# Changes to a nanobody against a Kribbella protein adenylyltransferase

Target, a protein adenylyltransferase from Kribbella (possibly one domain of it): MAQDPYAYPPPHEDTLQNKFGERDKDKLKDKEYTAAAGRQLQLESGEVEIPRTYDAQHVQAIHAHLFQDVYEWAGQRRTVELHKSGPGGFAPLGQIDRYLADATKMIESADWPSMDLDQFAEKAAEVHAYVNQAHPHREGNGRAAKVFMQQVSELSNYQLDFTKCPPNAWNQRSMLTDPDLGKYEPVPDEMVPVFKHIAEERPGGPTQTLISSELKEARRVAGLDPSEAPARTTRAEGTTGARRGSSARGRSGQSTERS

Starting nanobody, numbered sequentially along the chain: DVQLQASGGGSVQAGGSLRLSCVASQNLLDFYEVGWYRQVPGSQRERVALIRGDEAAEAGSVEGRFTISRDNAKNSIYLQMNNLKPEDSAVYYCRARGSTEYWGQGTQVTVSS

The predicted pose of the binder on its target:
């Protein structure tokens, strides 16, 4: 019906508006890949760190980082239904948050360090199916989901080698996980063997740890928000919105606004 | 008022091939997804293969043996089934998704040892 507000006007309506000014969709795809790969290396090297909140903000922050050179809307929720968002497609706009919140609950309720390979693959496939079904951005959701799953795997004894699964195979398997008609829940079964295949033992075990809901609440009540303000705090208090946690010396020294 | 007519089933011995066809009563491009499912009596219907836009996918249990394809000029969806196994015996249904979903009547595939 209406023209897609993300695309160029005719005759380039098959190409997303982008920071390169590229009107050829195949050339855009190549430029997007190269730019996103460069930004992904910054995450992998630790040059850039994204807070491990395992929620919608985490997914959106990954997307913002990966696509900041490509799209003005990097990290922003889509404002249109995708043509695959009809019955049995990706989530309607009003369901995006529900799918992402459910993925967060699955992540937070699992005992990642105790999982063997089969348990890891099953839980990872389930989490991925919910994130993929949410499809929160206009484009780049597959790449952002892969990075998100790498960061989720840090909770476990496993790491993910996506080079073992070609992108076309990944996309095809992900297509098979959408919910059956009339149902909410994705069907993760086809992705379980994929995660089992690409998972490898993580040297040294988990590199991230979940904070329990009870500990999060205790920290909130005690004013130990990870946003680190040592209780300046005030306001509200029950205080405040800023959760930045403990002392700088062991933690956030470098982030001390020396800028 | 969409009708899907499935055909091409039959009996074959293990290792054999069959090609299923499904003819739609309207343009296949009106559907964002088309595919094949199968059902063994007493079990839930399972997804075998689908096409969404220009991308096709086949379930892992049939990967490398089955291939879905579409001929838009004939409004037809196909499932080429090679190296058939007894566990592939089922009723096969084609499906088309648009604003709602439509199913074919099914075609029986029987693979004997």
């Amino acid at each position: 019906m209406a023209q897609d507000p993300y695309a160029y006007p005719p005759p380039h309506e098959d190409t997303l508006q982008n920071k390169f000014g590229e009107r050829d969709k195949d050339k855009l795809k190549d430029k997007e890949y190269t730019a996103a790969a460069g930004r992904q290396l910054q995450l992998e090297s630790g040059e850039v760190e994204i807070p491990r909140t395992y929620d919608a903000q985490h997914v959106q922050a990954i997307h913002a980082h990966l696509f900041q050179d490509v799209y003005e809307w990097a990290g922003q929720r889509r404002t249109v239904e995708l043509h695959k968002s009809g019955p049995g497609g990706f989530a309607p706009l009003g369901q995006i948050d529900r799918y992402l919140a459910d993925a967060t609950k699955m992540i937070e309720s699992a005992d990642w360090p105790s999982m063997d390979l089969d348990q890891f693959a099953e839980k990872a496939a389930e989490v991925h199916a919910y994130v993929n079904q949410a499809h929160p951005h206009r484009e780049g959701n597959g790449r952002a989901a892969k990075v998100f799953m790498q960061q989720v795997s840090e909770l476990s004894n496993y790491q993910l080698d996506f080079t073992k699964c070609p992108p076309n195979a990944w996309n095809q398997r992900s297509m098979l996980t959408d919910p059956d008609l009339g149902k909410y829940e994705p069907v993760p079964d086809e992705m379980v063997p994929v995660f089992k295949h690409i998972a490898e033992e993580r040297p040294g075990g988990p590199t991230q740890t979940l904070i329990s809901s009870e500990l999060k609440e205790a920290r909130r009540v005690a004013g130990l928000d990870p946003s680190e303000a040592p209780a300046r705090t005030t306001r509200a208090e029950g205080t405040t919105g800023a959760r930045r946690g403990s002392s700088a010396r062991g933690r956030s020294g470098q982030s001390t606004e020396r800028s | 008022d969409v009708q899907l007519q499935a055909s091409g089933g039959g009996s074959v011995q293990a290792g054999g091939s069959l090609r299923l066809s499904c003819v739609a009563s309207q343009n296949l491009l009106d559907f964002y997804e088309v595919g094949w499912y199968r059902q063994v009596p007493g079990s839930q219907r399972e997804r075998v293969a689908l096409i969404r836009g220009d991308e096709a996918a086949e379930a892992g249990s049939v990967e490398g043996r089955f291939t879905i394809s579409r001929d838009n000029a004939k409004n037809s969806i196909y499932l080429q089934m090679n190296n058939l196994k007894p566990e592939d015996s089922a009723v096969y249904y084609c499906r088309a998704r648009g604003s709602t979903e439509y199913w074919g009547q099914g075609t029986q595939v029987t693979v004997s040892s």

All structures and binding effects here are predictions that only experiments could confirm.

1. What does L50H + A56R + G98Y do to the starting nanobody? Result: Computed binding goes down sharply. In the binder's CDR2, L50 originally rests against target M175 and L176, and the A56 backbone hydrogen-bonds to target Q172; G98 in CDR3 only grazes target P87. The variant has no reliable bound structure. Lost hydrophobic packing or added bulk could be responsible, but the changes cannot be judged separately. The start remains the working design.

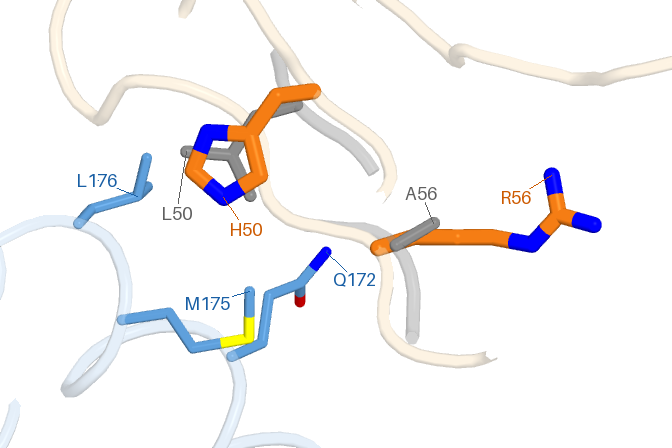
L50H + A56R beside target Q172, M175 and L176, with old side chains gray, new ones orange and target residues blue. Dashes in these pictures mark polar contacts in a single prediction; the discussion ignores those that don't recur across predictions.

2. How does A57W + R95K + R97V fare? Result: This variant is predicted to bind far worse. In the working design, CDR2 residue A57 lies against target Q172 and L176. In CDR3, R95 brushes target L181 and R97 forms a salt bridge with target D178. Tryptophan may be too large for the alanine's space, and valine cannot pair with an acid, but the variant's placement is uncertain and neither explanation is tested alone.

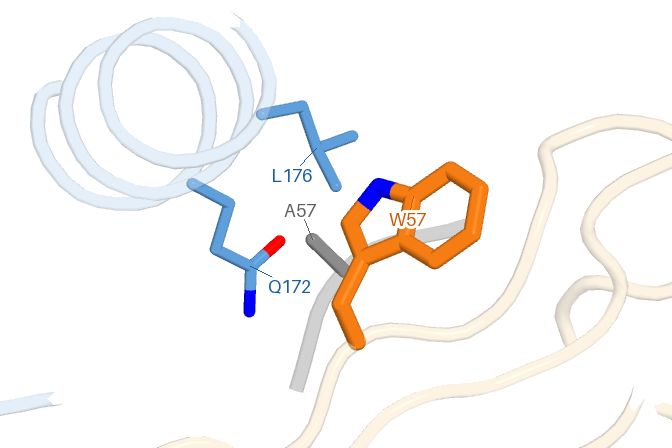
A57W with target Q172 and L176.

3. What happens with E58Y in CDR2? Result: Computed binding goes down. Binder E58 makes only marginal contact with target L176, yet the tyrosine variant cannot be placed reliably. So faint a contact does not explain the loss, and glutamate stays.

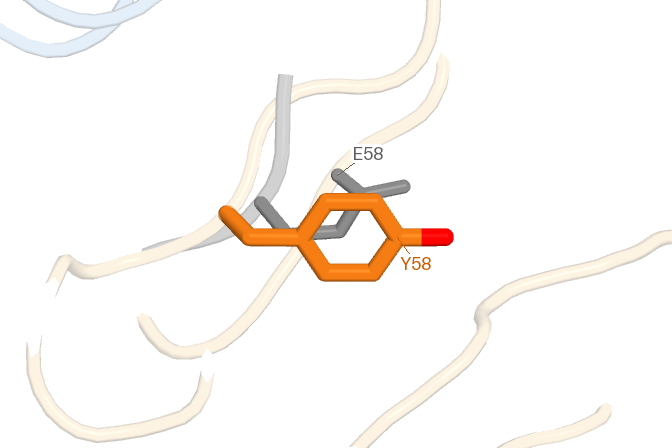
E58Y, with no target residue near enough to draw.

4. What is the effect of L50M in CDR2? Result: The nanobody is predicted to bind worse. Its leucine meets the hydrophobic side chains of target M175 and L176, whereas methionine yields no dependable complex. Both are nonpolar, which suggests that leucine's branched shape suits this patch better than a longer, more flexible chain.

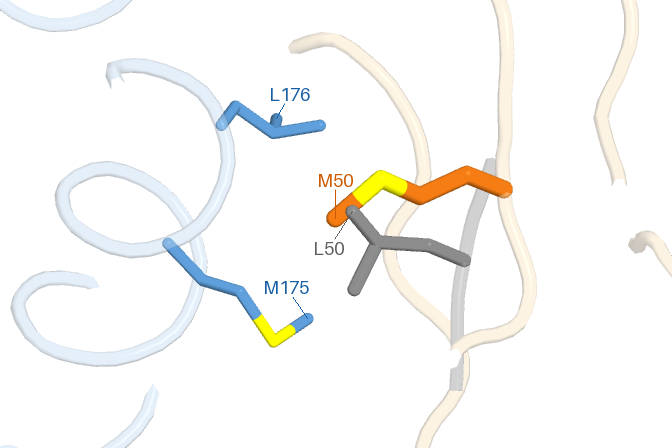
L50M next to target M175 and L176.

5. How does Y32K + A56L + E101V compare with the working design? Result: There is a large drop in computed binding. Beforehand, binder Y32 in CDR1 hydrogen-bonds to the backbone of target G89, the A56 backbone in CDR2 bonds to target Q172, and E101 in CDR3 leans on target L181. Afterwards the binding geometry is unresolved. With all three loops altered, no single change can be blamed.

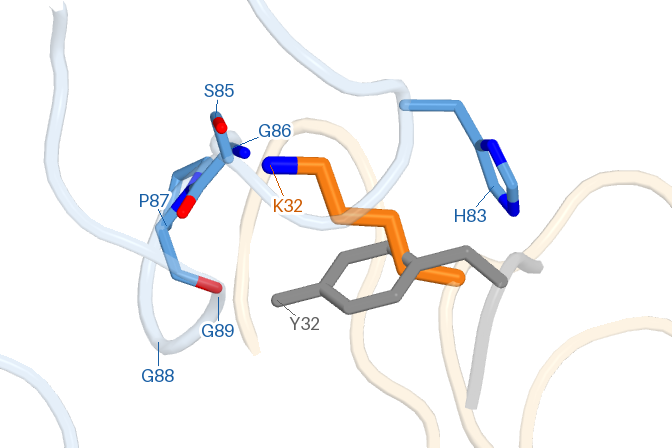
Y32K, with the variant overlaid on the earlier design's pose near target H83, S85, G86, P87, G88 and G89.

6. What follows from E33Q + A57E + S99G? Result: Computed binding falls steeply. Binder E33 in CDR1 sits near the similarly charged target D178, A57 in CDR2 fits against target Q172 and L176, and S99 in CDR3 skims target P87. The variant gives no trustworthy arrangement. Glutamine should ease the repulsion, but a larger, charged residue at binder position 57 may be costly beside the target's leucine. The individual effects remain unknown.

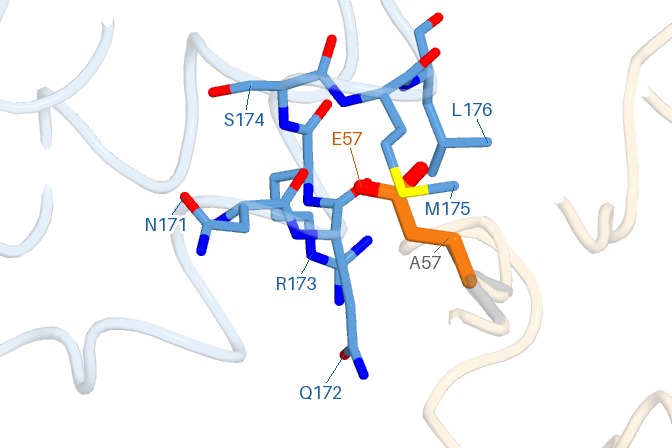
A57E, with the variant superimposed on the earlier design's pose beside target N171, Q172, R173, S174, M175 and L176.

7. What does E55M in CDR2 do? Result: Computed binding goes up sharply. Binder E55 lies against target M175 alone, while methionine also reaches N171 and Q172 on the same helix. A flexible, uncharged side chain probably covers this surface better and avoids the cost of stripping water from a carboxylate. The gain comes although binder R47 loses its salt bridge to target D178 in this model. E55M is carried into the working design.

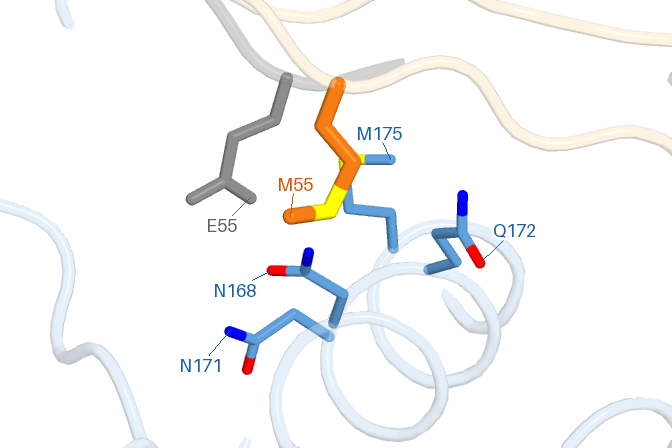
E55M among target N168, N171, Q172 and M175.

8. How does S99F in CDR3 fare? Result: It is predicted to bind worse than the working design. Binder S99 now just reaches target S85, and phenylalanine presses against target S85 and G86. The added contact does not explain the decline, though these small loop residues may offer an aromatic ring little hydrophobic surface. Serine is retained.

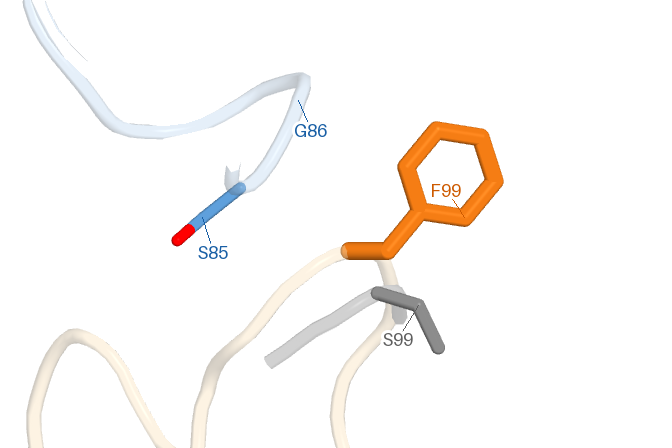
S99F near target S85 and G86, with the old binder overlaid on the new pose.

9. What happens with L29S + E33Q + E101D? Result: The variant is predicted to bind far better. In CDR1, L29 has no consistent contact, while serine grazes target K84. Binder Q33 lightly touches target D178 without the like-charge pairing of E33. In CDR3, E101 brushes target P87 and L181, while aspartate has no lasting partner.

Elsewhere, binder Y32 gains packing against target G89, and framework Y37 gains packing and a hydrogen bond with target D180. Binder R97 loses its packing and hydrogen bond with target P87. Relief of repulsion is a plausible reason for the gain, but E33Q is not isolated here and also appears in the unfavorable variant 6. All three changes join E55M in the working design.

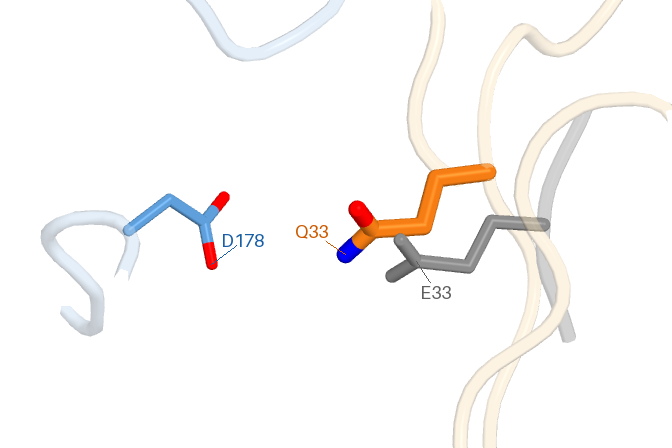
E33Q beside target D178.

10. What is the effect of E58F in CDR2? Result: Computed binding goes down a long way. In the working design, the E58 backbone hydrogen-bonds to target R173; with phenylalanine, no reliable complex emerges. A backbone bond does not itself require glutamate. Taken with E58Y, however, this suggests that an aromatic ring, or the loss of negative charge, unsettles this stretch of the binder.

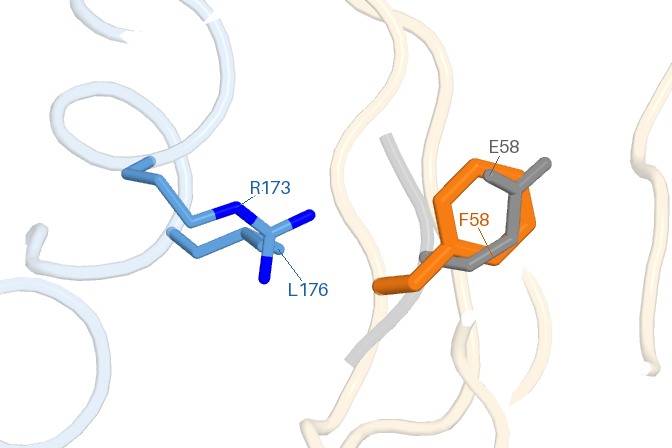
E58F, with the variant placed on the earlier design's pose near target R173 and L176.

11. What follows from D30F in CDR1? Result: Computed binding is about the same. Binder D30 scarcely meets target S85, and phenylalanine finds no regular contact. The position seems peripheral, which would explain why such different side chains are tolerated. The working design keeps D30.

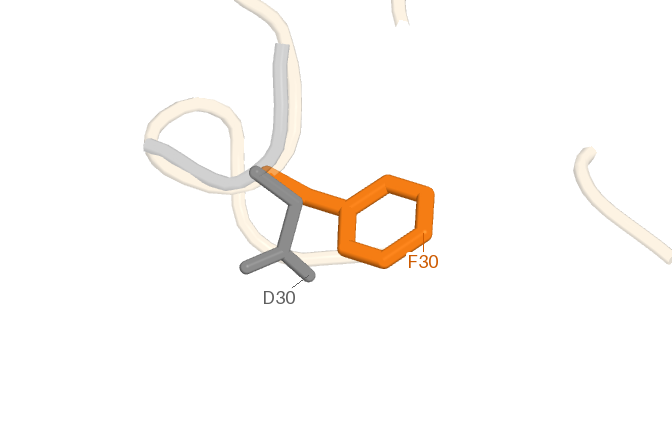
D30F, with no target residue close enough to show.

12. How does Y32T in CDR1 compare? Result: The nanobody is predicted to bind much worse. Its tyrosine spreads across target H83, G88 and G89, whereas threonine rests against target K84 instead. Glycines leave the loop's backbone accessible, and a broad ring can probably cover it in a way that a short side chain cannot.

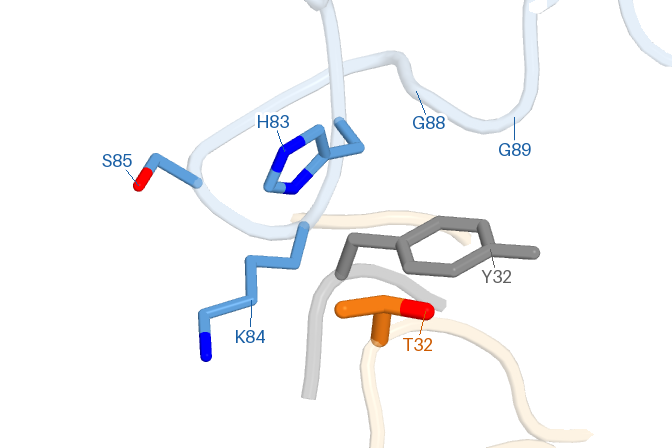
Y32T with target H83, K84, S85, G88 and G89.

13. What does R52G in CDR2 do? Result: Computed binding drops heavily. Binder R52 lies along target M175 and forms a salt bridge with target D178. Glycine can supply neither interaction, and the variant's position on the target is uncertain. Arginine likely suits this site by combining a long hydrocarbon stem with a positive tip, although glycine may also loosen the loop.

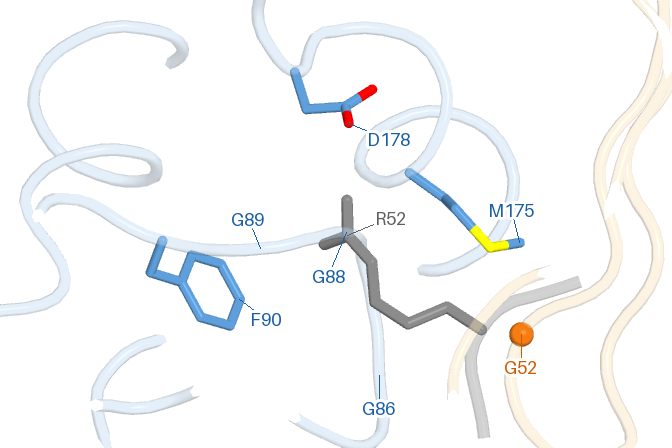
R52G amid target G86, G88, G89, F90, M175 and D178.

14. What happens with A56S in CDR2? Result: Predicted binding is essentially unchanged. Both alanine and serine hydrogen-bond to target Q172 through their backbone, so a small addition to the side chain appears to matter little. A56 stays in the working design.

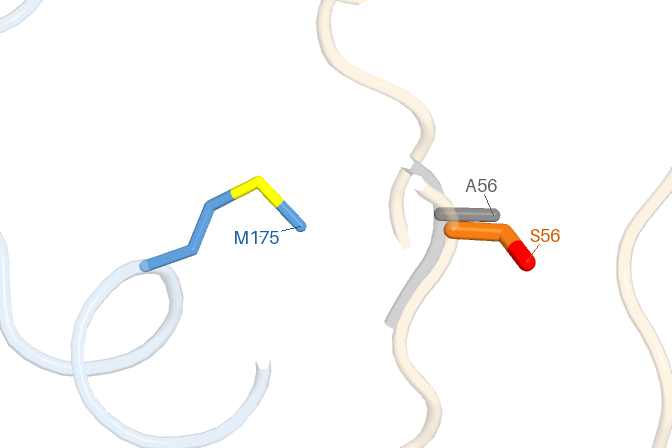
A56S near target M175.

15. How does G98V in CDR3 fare? Result: This change sends computed binding far down. Binder G98 skims target S85, and valine makes only faint contact with target S85 and P87. Farther away, binder D101 gains packing against target L181, but binder Y37 loses its hydrogen bond and packing with target D180, and binder R47 loses its salt bridge to target D178. Glycine may permit a loop shape that keeps the framework well seated, and it is retained.

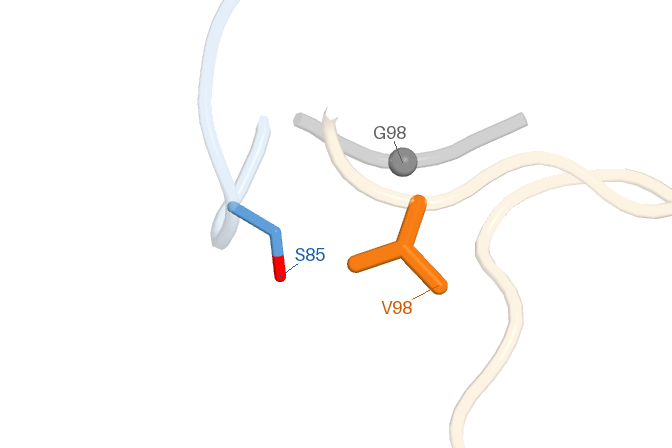
G98V beside target S85.

The best design overall is variant 9, which carries L29S + E33Q + E55M + E101D. It has a confidently modelled interface and is predicted to bind far better than the start.

Its sequence: DVQLQASGGGSVQAGGSLRLSCVASQNLSDFYQVGWYRQVPGSQRERVALIRGDMAAEAGSVEGRFTISRDNAKNSIYLQMNNLKPEDSAVYYCRARGSTDYWGQGTQVTVSS

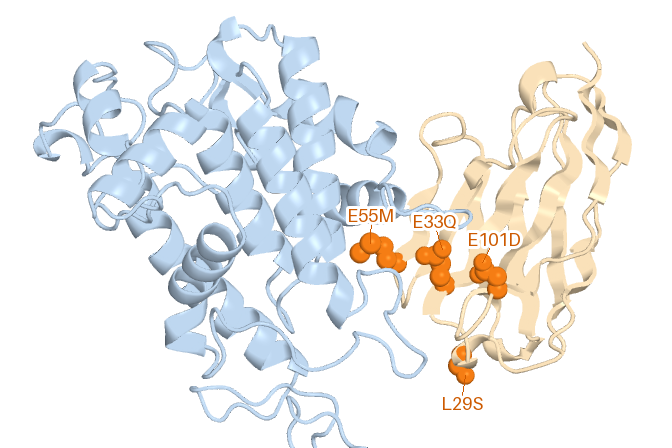
The whole final complex, with the target pale blue, the binder pale orange and side chains that differ from the start as orange spheres.

Against the target helix spanning N171 to L176, the predictions favor closely fitting nonpolar side chains in CDR2: leucine at 50, methionine at 55 and probably a small residue such as alanine at 57. E55M is the only gain traced to a single change. The backbones of binder A56, E58 and G60 add hydrogen bonds to target Q172, R173 and E190, respectively.

Around the target's acidic D178 and D180, the favored binder offers positive charges and hydrogen-bond donors. Its R47 bridges both acids, R52 and R97 pair with target D178, and R95 and Y37 engage target D180. A neutral residue at binder position 33 probably helps. Binder aromatics cover the target's loops, with Y32 on target H83, G88 and G89, and framework W103 on target L181. Several of these roles rest on the modelled structure alone.

The predictions tolerate D30F and A56S in the binder. They favor keeping the Y32 ring, the branched L50 and the long, charged R52, and avoiding aromatic residues at 58, phenylalanine at 99 and valine in place of G98.